Side-chain edits in a nanobody against a Bacteroidota zinc ribbon protein

The target is a zinc ribbon domain-containing protein from Bacteroidota. The site spans a helical surface and adjoining loops, mixing hydrophobic and polar groups. All structures and effects on binding described here are computed, not measured.

Target sequence: MDKELAKYIIKYYGGLLNDYERKAYQHILSMSKLGWRRKNKKLLKAYESKGWISTDPKVLELIKNGTEEFFRITAQRILNDHNEQIFINNCSKCKKLTRTPEARQCRHCGNKWFDESKPE

Starting nanobody (VHH) sequence: QVQLQESGGGLVQAGGSLRLSCAASGSTDGINNMGWYRQAPGKQRELVAHSFTTNLNLYADSVKGRFTISRDNAKNTVYLQMNSLKPEDTAVYYCNARKRRRYGGFEQYWGQGTQVTVSS

A model of the two together, with the target as the first chain:
């Protein structure tokens, strides 16, 4: 699965994450925000107590091969389990993935759909 | 709106093949994703195959290697080639299409269904 598509699915269909995936995603985001401050054990403990990072082996197993692999595997599970709820919004002209499920214009070729003079 | 017309169902002996077609007509601009679902008597509707992009097709595990989904975007038509058919494949097969909605989300359209019966 393409990296951009995996990020699209997780960002816009994040309500379909299971509990371990949600904790793993939060852990990734929190560790990114901490940056090099990850060396501060007291700060890590505070984050853990708030649920912003996890020490649960099941959560850590999901991210052991890195962020990109987590996104790819998790997006594929969402497609497998929840396919009826997923809309992949490709441009009709250039066929490339648009920014969001609700995008009204292709960021790649400029093609627009839904004329603003016809708001229906 | 969008009308979906399935064809190609029928009675076939086990080990045989069928090709289903589903043509979309009406307001087809914005149709992005098309696929096939099936429902056997007394069971819930289940995914068979869904084409999200030219490079992303999803198959149920029970049909992998036997069924192939394909699209003709110029005709707004999706096909399901079904090989090595088994009695367990007996069901009503429904076409599904997903279309962008102007103000968020997407619309789903379903065909009337076509019966596939596989005799032993």
């Amino acid at each position: 699965m393409d990296k951009e598509l995996a990020k699209y699915i997780i960002k816009y269909y994040g309500g379909l994450l299971n509990d371990y995936e949600r904790k793993a995603y939060q852990h990734i985001l929190s560790m990114s925000k901490l940056g090099w401050r990850r060396k501060n054990k007291k700060l890590l403990k505070a984050y853990e107590s708030k649920g912003w990072i996890s020490t649960d082996p099941k959560v850590l197993e999901l991210i052991k091969n890195g962020t990109e692999e987590f996104f790819r595997i998790t997006a594929q599970r969402i497609l497998n389990d929840h396919n009826e709820q997923i809309f992949i919004n490709n441009c009709s002209k250039c066929k490339k993935l648009t920014r969001t499920p609700e995008a009204r214009q292709c960021r790649h070729c400029g093609n627009k759909w839904f004329d603003e003079s016809k708001p229906e | 709106q969008v009308q979906l017309q399935e064809s190609g169902g029928g009675l076939v002996q086990a080990g045989g093949s069928l090709r289903l077609s589903c043509a979309a007509s009406g307001s087809t601009d914005g149709i992005n994703n098309m696929g096939w679902y099936r429902q056997a008597p007394g069971k819930q509707r289940e995914l068979v195959a869904h084409s999200f992009t030219t490079n992303l097709n999803l198959y149920a595990d029970s049909v992998k290697g036997r069924f192939t989904i394909s699209r003709d975007n110029a005709k707004n038509t999706v096909y399901l080639q079904m090989n090595s058919l088994k009695p367990e494949d007996t069901a009503v097969y429904y076409c599904n299409a997903r279309k962008r909605r102007r103000y968020g989300g997407f619309e789903q359209y379903w065909g009337q269904g076509t019966q596939v019966t596989v005799s032993s």

Numbering is sequential along each chain, not by an antibody scheme. Edits are always in the binder, and numbered three-letter residues are the target's unless marked otherwise. Each design is made from and compared with the reference, the best design so far, initially the starting nanobody.

The first design combines N33L in CDR1 with K99L in CDR3. The asparagine lies against Phe87 and hydrogen-bonds to the Ile88 backbone, while the lysine only grazes Phe87. Predicted affinity falls. Neither leucine finds a steady contact, and the binder's framework Arg45 loses its salt bridge to Glu84. Leucine cannot reproduce the asparagine's hydrogen bond, which may contribute.

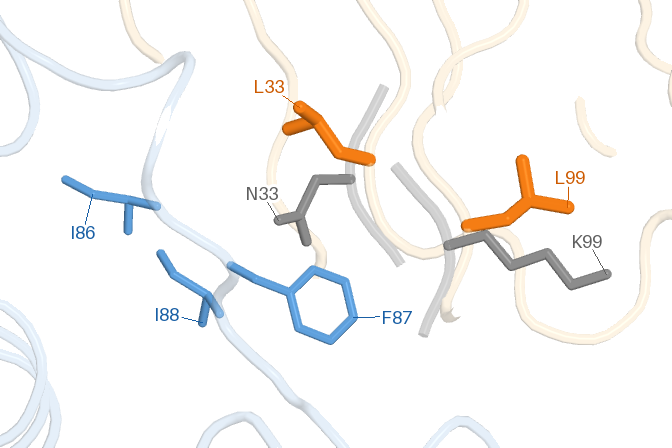
N33L and K99L near target Ile86, Phe87 and Ile88, with old side chains gray, new ones orange and target residues blue. In every panel, a dashed line is a polar contact in that particular model; some don't hold up in repeat predictions, and the text doesn't count them.

Next come N32F in CDR1 and Y103F in CDR3. The asparagine contacts Phe87, Asn89 and Asn90, bonding to the Asn90 backbone, and the tyrosine rests on Pro119. The design underperforms in silico. Position 32 keeps only Phe87, position 103 disengages, and neighbouring hydrogen bonds to Ile88 and Asn90 disappear. A bulky ring probably fits this polar network poorly.

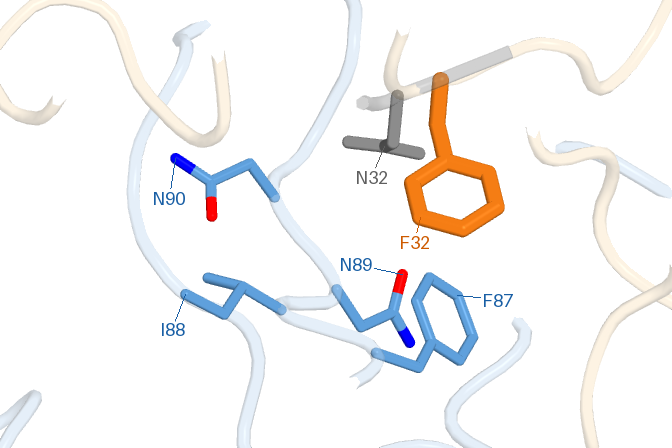
N32F beside target Phe87, Ile88, Asn89 and Asn90.

R100Q and F106E both alter CDR3. The arginine contacts Phe87, Trp113 and Phe114 and hydrogen-bonds to Asn89, Asn90 and Ser92; the phenylalanine covers Gln85, Ile86 and Phe87. The modelled interaction gets weaker. Glutamine retains Asn89, Asn90 and Trp113, and glutamate only Phe87. Reduced hydrophobic packing at either position could be responsible.

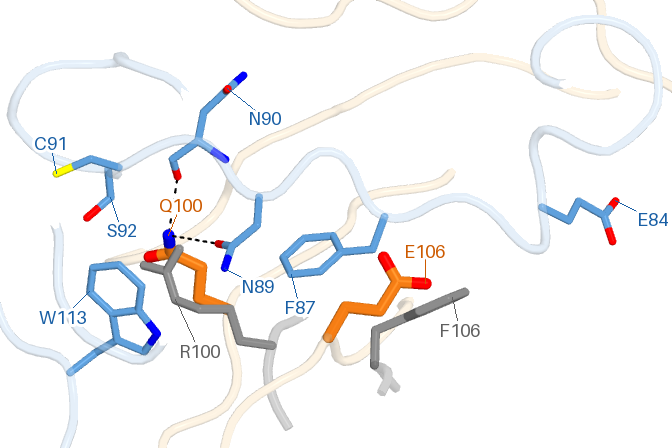
R100Q and F106E with target Phe87, Asn89, Asn90, Ser92 and Trp113.

L56V in CDR2 is paired with R98S in CDR3. The leucine brushes Leu5, while the arginine bonds to the backbones of Asn83 and Ile86 and lies against Glu84 and Phe87. Predicted affinity falls. Valine has no stable partner and serine keeps only Phe87, probably being too short to reach those backbone groups.

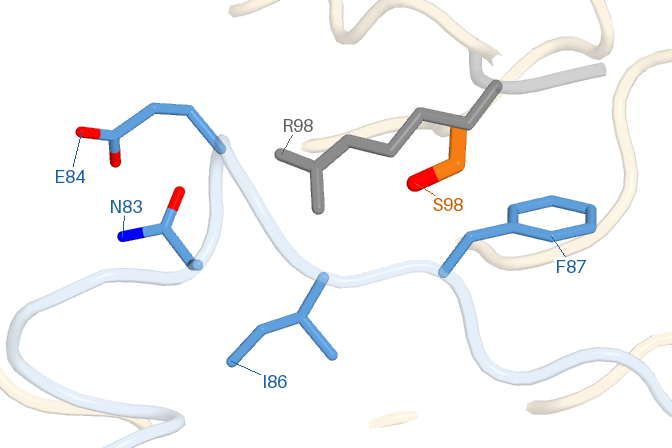
R98S with target Asn83, Glu84, Ile86 and Phe87.

Another design carries F52L in CDR2 with R100P and G104S in CDR3. The phenylalanine sits on Leu79 and Ile88, the arginine reaches across Phe87, Asn89, Trp113 and their neighbours, and the glycine skims Glu102. This combination outperforms in silico and becomes the reference. Leucine preserves the old contacts, including a backbone hydrogen bond to Asn90. Proline meets Phe87, Arg104 and Trp113, serine bonds to Glu102, and the CDR3 backbone gains bonds to Arg104, whose charge no longer lies close to binder Arg102. A better-seated loop may explain the gain, but no edit is isolated.

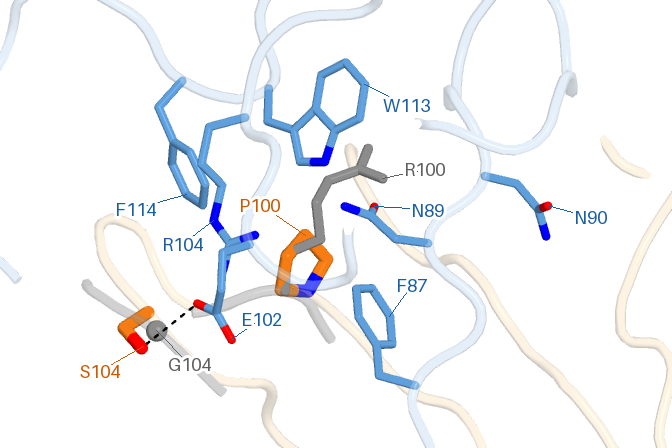
R100P and G104S with target Phe87, Glu102, Arg104 and Trp113.

L52F and P100L replace the leucine on Leu79 and Ile88 and the proline on Phe87, Arg104 and Trp113. The modelled interaction weakens. Phenylalanine packs similarly but its backbone bond to Asn90 is absent, and the new leucine misses Trp113. Binder Asn32 and Ser104 also lose bonds to Asn90 and Glu102, respectively, suggesting a shift in the loops that either edit could cause.

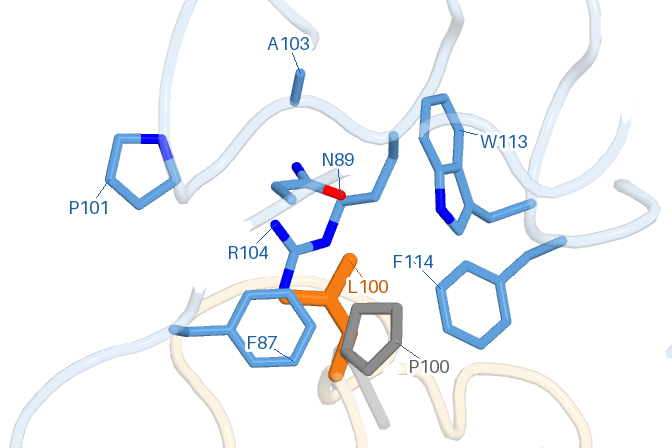
P100L with target Phe87, Arg104, Trp113 and Phe114.

N33L is now combined with R102Y in CDR3. The asparagine bonds to the Ile88 backbone; the arginine rests on Phe114, bonds to the Asp115 backbone and engages Arg104 through its own backbone. Predicted affinity falls sharply. The binder cannot be placed reliably, so there are no new contacts to explain the drop.

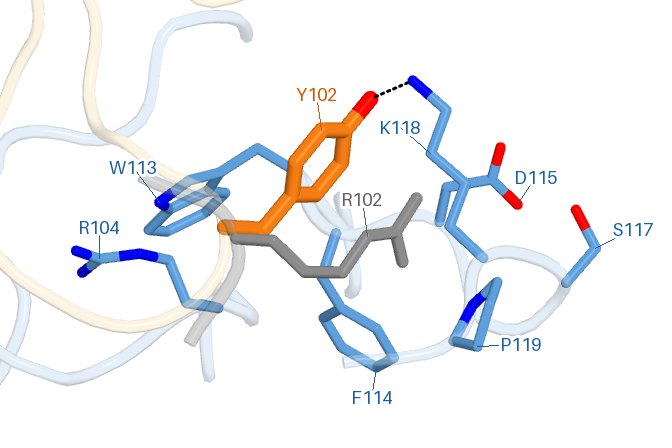
R102Y with target Arg104, Phe114 and Asp115.

P100D and R102F change the proline against Phe87, Arg104 and Trp113 and the same arginine beside Phe114 and Asp115. The design underperforms in silico by a wide margin, and its bound arrangement is uncertain. Burying a carboxylate among aromatic rings may be costly, although both large losses share removal of binder Arg102.

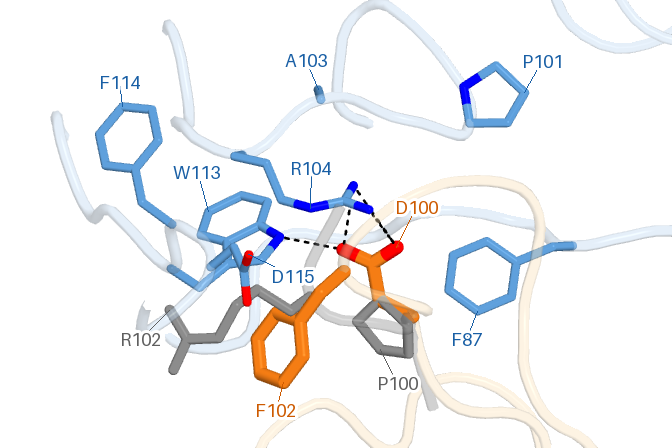
P100D and R102F with target Phe87, Arg104, Trp113, Phe114 and Asp115.

G30H in CDR1 accompanies R98K. The glycine scarcely reaches Ser92, and the arginine bonds to Asn83 and Ile86 while leaning on Phe87. The modelled interaction gets stronger, and both edits enter the reference. Histidine bonds to Ser92 and the Trp113 backbone and lies against Trp113. Lysine preserves the arginine's hydrogen bonds, and binder Tyr37 gains one to the Glu84 backbone. The added histidine contacts are a plausible cause, though lysine may contribute.

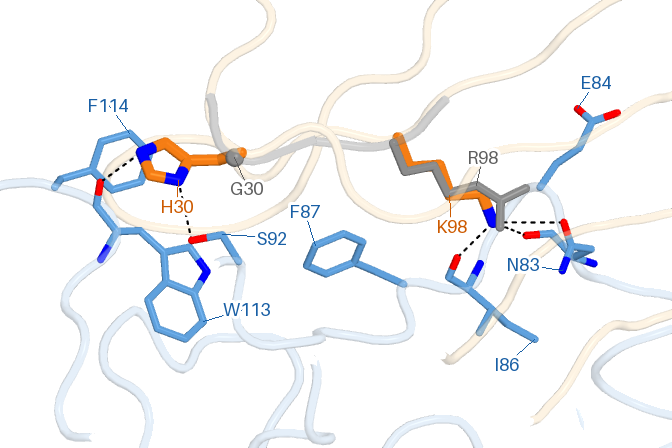
G30H and R98K with target Asn83, Ile86, Phe87, Ser92 and Trp113.

L56F and P100L replace a leucine in marginal contact with Leu5 and the proline, now on Phe87 and Trp113. Predicted affinity rises, making this the reference. Phenylalanine spreads over Met1, Leu5 and Leu79, and the new leucine meets Phe87 and Arg104, although binder Ser104 loses its bond to Glu102. Since P100L earlier belonged to an underperforming pair, filling the hydrophobic patch from position 56 seems the likelier benefit.

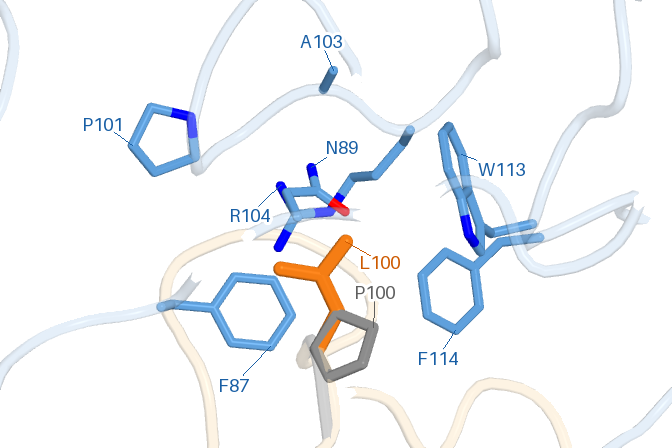
P100L among target Phe87, Asn89, Arg104 and Trp113.

F56V and S104G alter that phenylalanine on Met1, Leu5 and Leu79 and a serine now only grazing Glu102 and Arg104. In silico, the pair underperforms. Valine reaches Leu5 alone, while glycine's contacts are as slight as serine's. Reduced coverage of the hydrophobic patch is the probable cost.

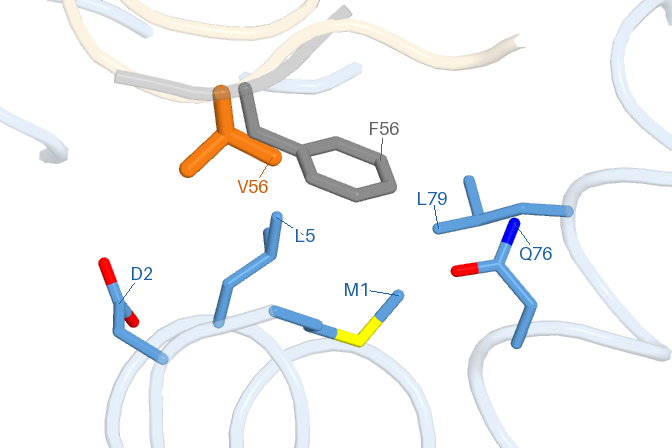
F56V with target Met1, Leu5 and Leu79.

H30F is joined by T53I in CDR2. The histidine bonds to Ser92 and Trp113 and rests against Trp113 and Phe114; the threonine touches Leu5. The modelled interaction gets weaker. Phenylalanine keeps the aromatic contacts without the hydrogen bonds, isoleucine turns to Ile88 and Asn90, and binder Thr54 leaves Lys95. A displaced CDR2 may matter, but the contacts do not single out a cause.

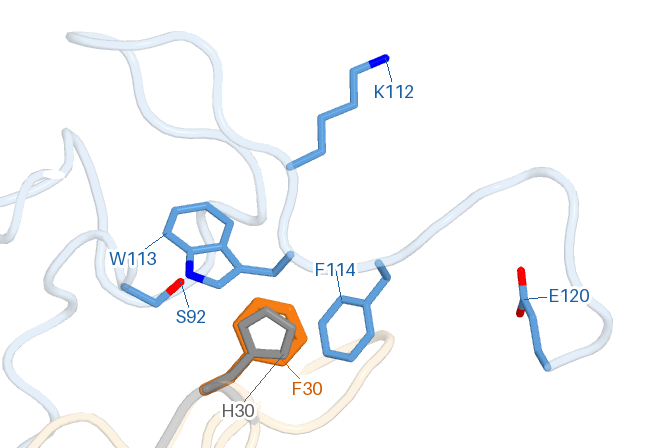
H30F with target Ser92, Trp113 and Phe114.

N32H and F56Y replace the asparagine that touches Phe87 and bonds to both the backbone and side chain of Asn90, and the phenylalanine on Met1, Leu5 and Leu79. Predicted affinity falls. Histidine adds Trp113 but loses the side-chain bond, binder Leu52 also releases Asn90, and tyrosine misses Leu79. Crowding near Asn90 or a hydroxyl in a nonpolar patch could be unfavorable.

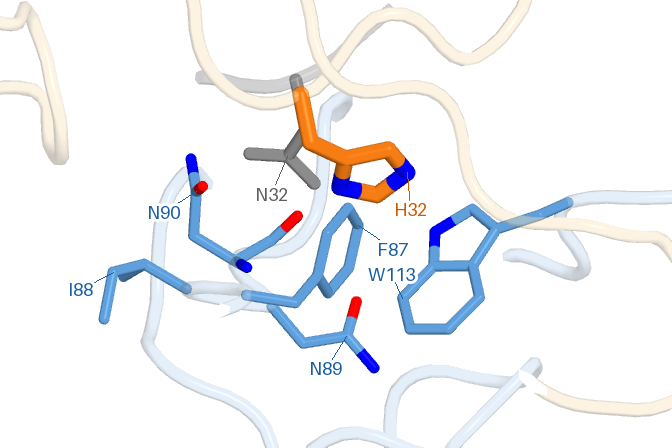
N32H with target Phe87, Asn90 and Trp113.

Y103G and Q108N, both in CDR3, change a tyrosine that skims Glu102 and Arg104 and a glutamine bonded to the Glu84 backbone. Predicted affinity is essentially unchanged, and the reference stays. The glycine backbone bonds to Arg104 and asparagine keeps the Glu84 bond, suggesting that the ring is dispensable and a shorter amide suffices.

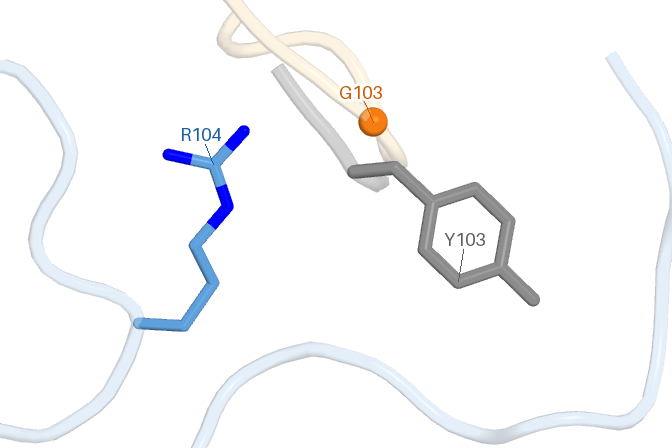
Y103G beside target Arg104.

H30R and L52I replace the histidine at Ser92, Trp113 and Phe114 and the leucine on Leu79 and Ile88. The design roughly matches the reference in silico and is not adopted. Isoleucine reproduces the leucine's contacts, and arginine lies against Trp113 and Phe114 without the histidine's hydrogen bonds. Those bonds thus appear inessential here, as does the contact of binder Phe56 with Leu79, which also lapses.

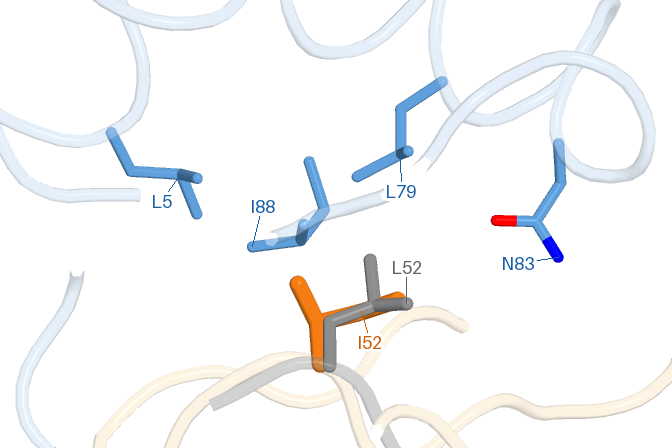
L52I with target Leu5, Leu79, Asn83 and Ile88.

N32S comes with R101N in CDR3. The asparagine engages Phe87 and Asn90, and the arginine bonds to Arg104 through its backbone. The modelled interaction holds about steady, leaving the reference in place. Serine maintains the Asn90 bonds and adds one to the Ile88 backbone, while binder His30 loses its bond to Trp113. Position 101 keeps its backbone bond, which presumably depends little on the side chain.

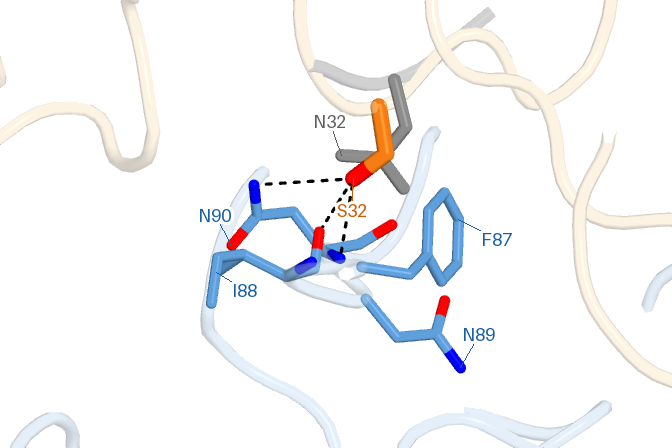
N32S with target Phe87, Ile88, Asn89 and Asn90.

The best design carries G30H, F52L, L56F, R98K, R100L and G104S. It far outperforms the starting nanobody in silico, and its interface is predicted with confidence.

Final sequence: QVQLQESGGGLVQAGGSLRLSCAASGSTDHINNMGWYRQAPGKQRELVAHSLTTNFNLYADSVKGRFTISRDNAKNTVYLQMNSLKPEDTAVYYCNAKKLRRYSGFEQYWGQGTQVTVSS

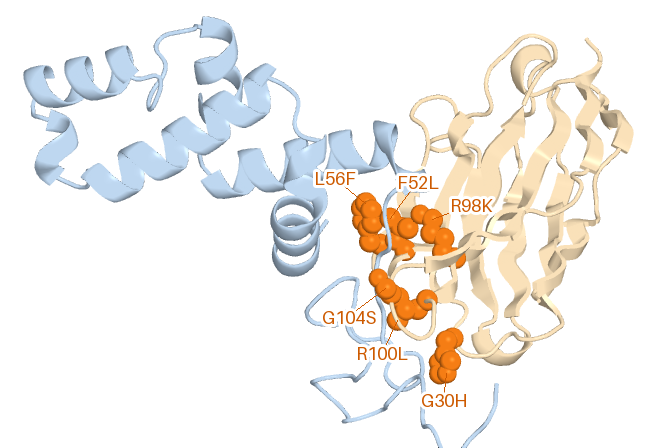
The final complex, with the target pale blue, the binder pale orange and side chains that differ from the start as orange spheres.

Because edits always come in combination, preferences at single positions remain inferences. The predictions favor hydrophobic coverage of the target's helical surface: phenylalanine at binder position 56 for Met1, Leu5 and Leu79, and leucine or isoleucine at 52 for Leu79 and nearby Ile88. Around Phe87 they favor leucine or proline at 100 and phenylalanine at 106, and against Trp113 and Phe114, histidine or arginine at 30.

Along the stretch from Asn83 to Asn90, they favor hydrogen-bonding partners: asparagine or serine at binder position 32, asparagine at 33, a long basic side chain at 98 and an amide at 108, with binder Tyr37 and Arg45 engaging Glu84. Binder positions 101 and 103 appear tolerant. The predictions disfavor designs with rings at 32, leucine at 33, serine at 98, valine or tyrosine at 56, or acidic residues at 100 or 106, and most strongly those that exchange binder Arg102 for an aromatic residue.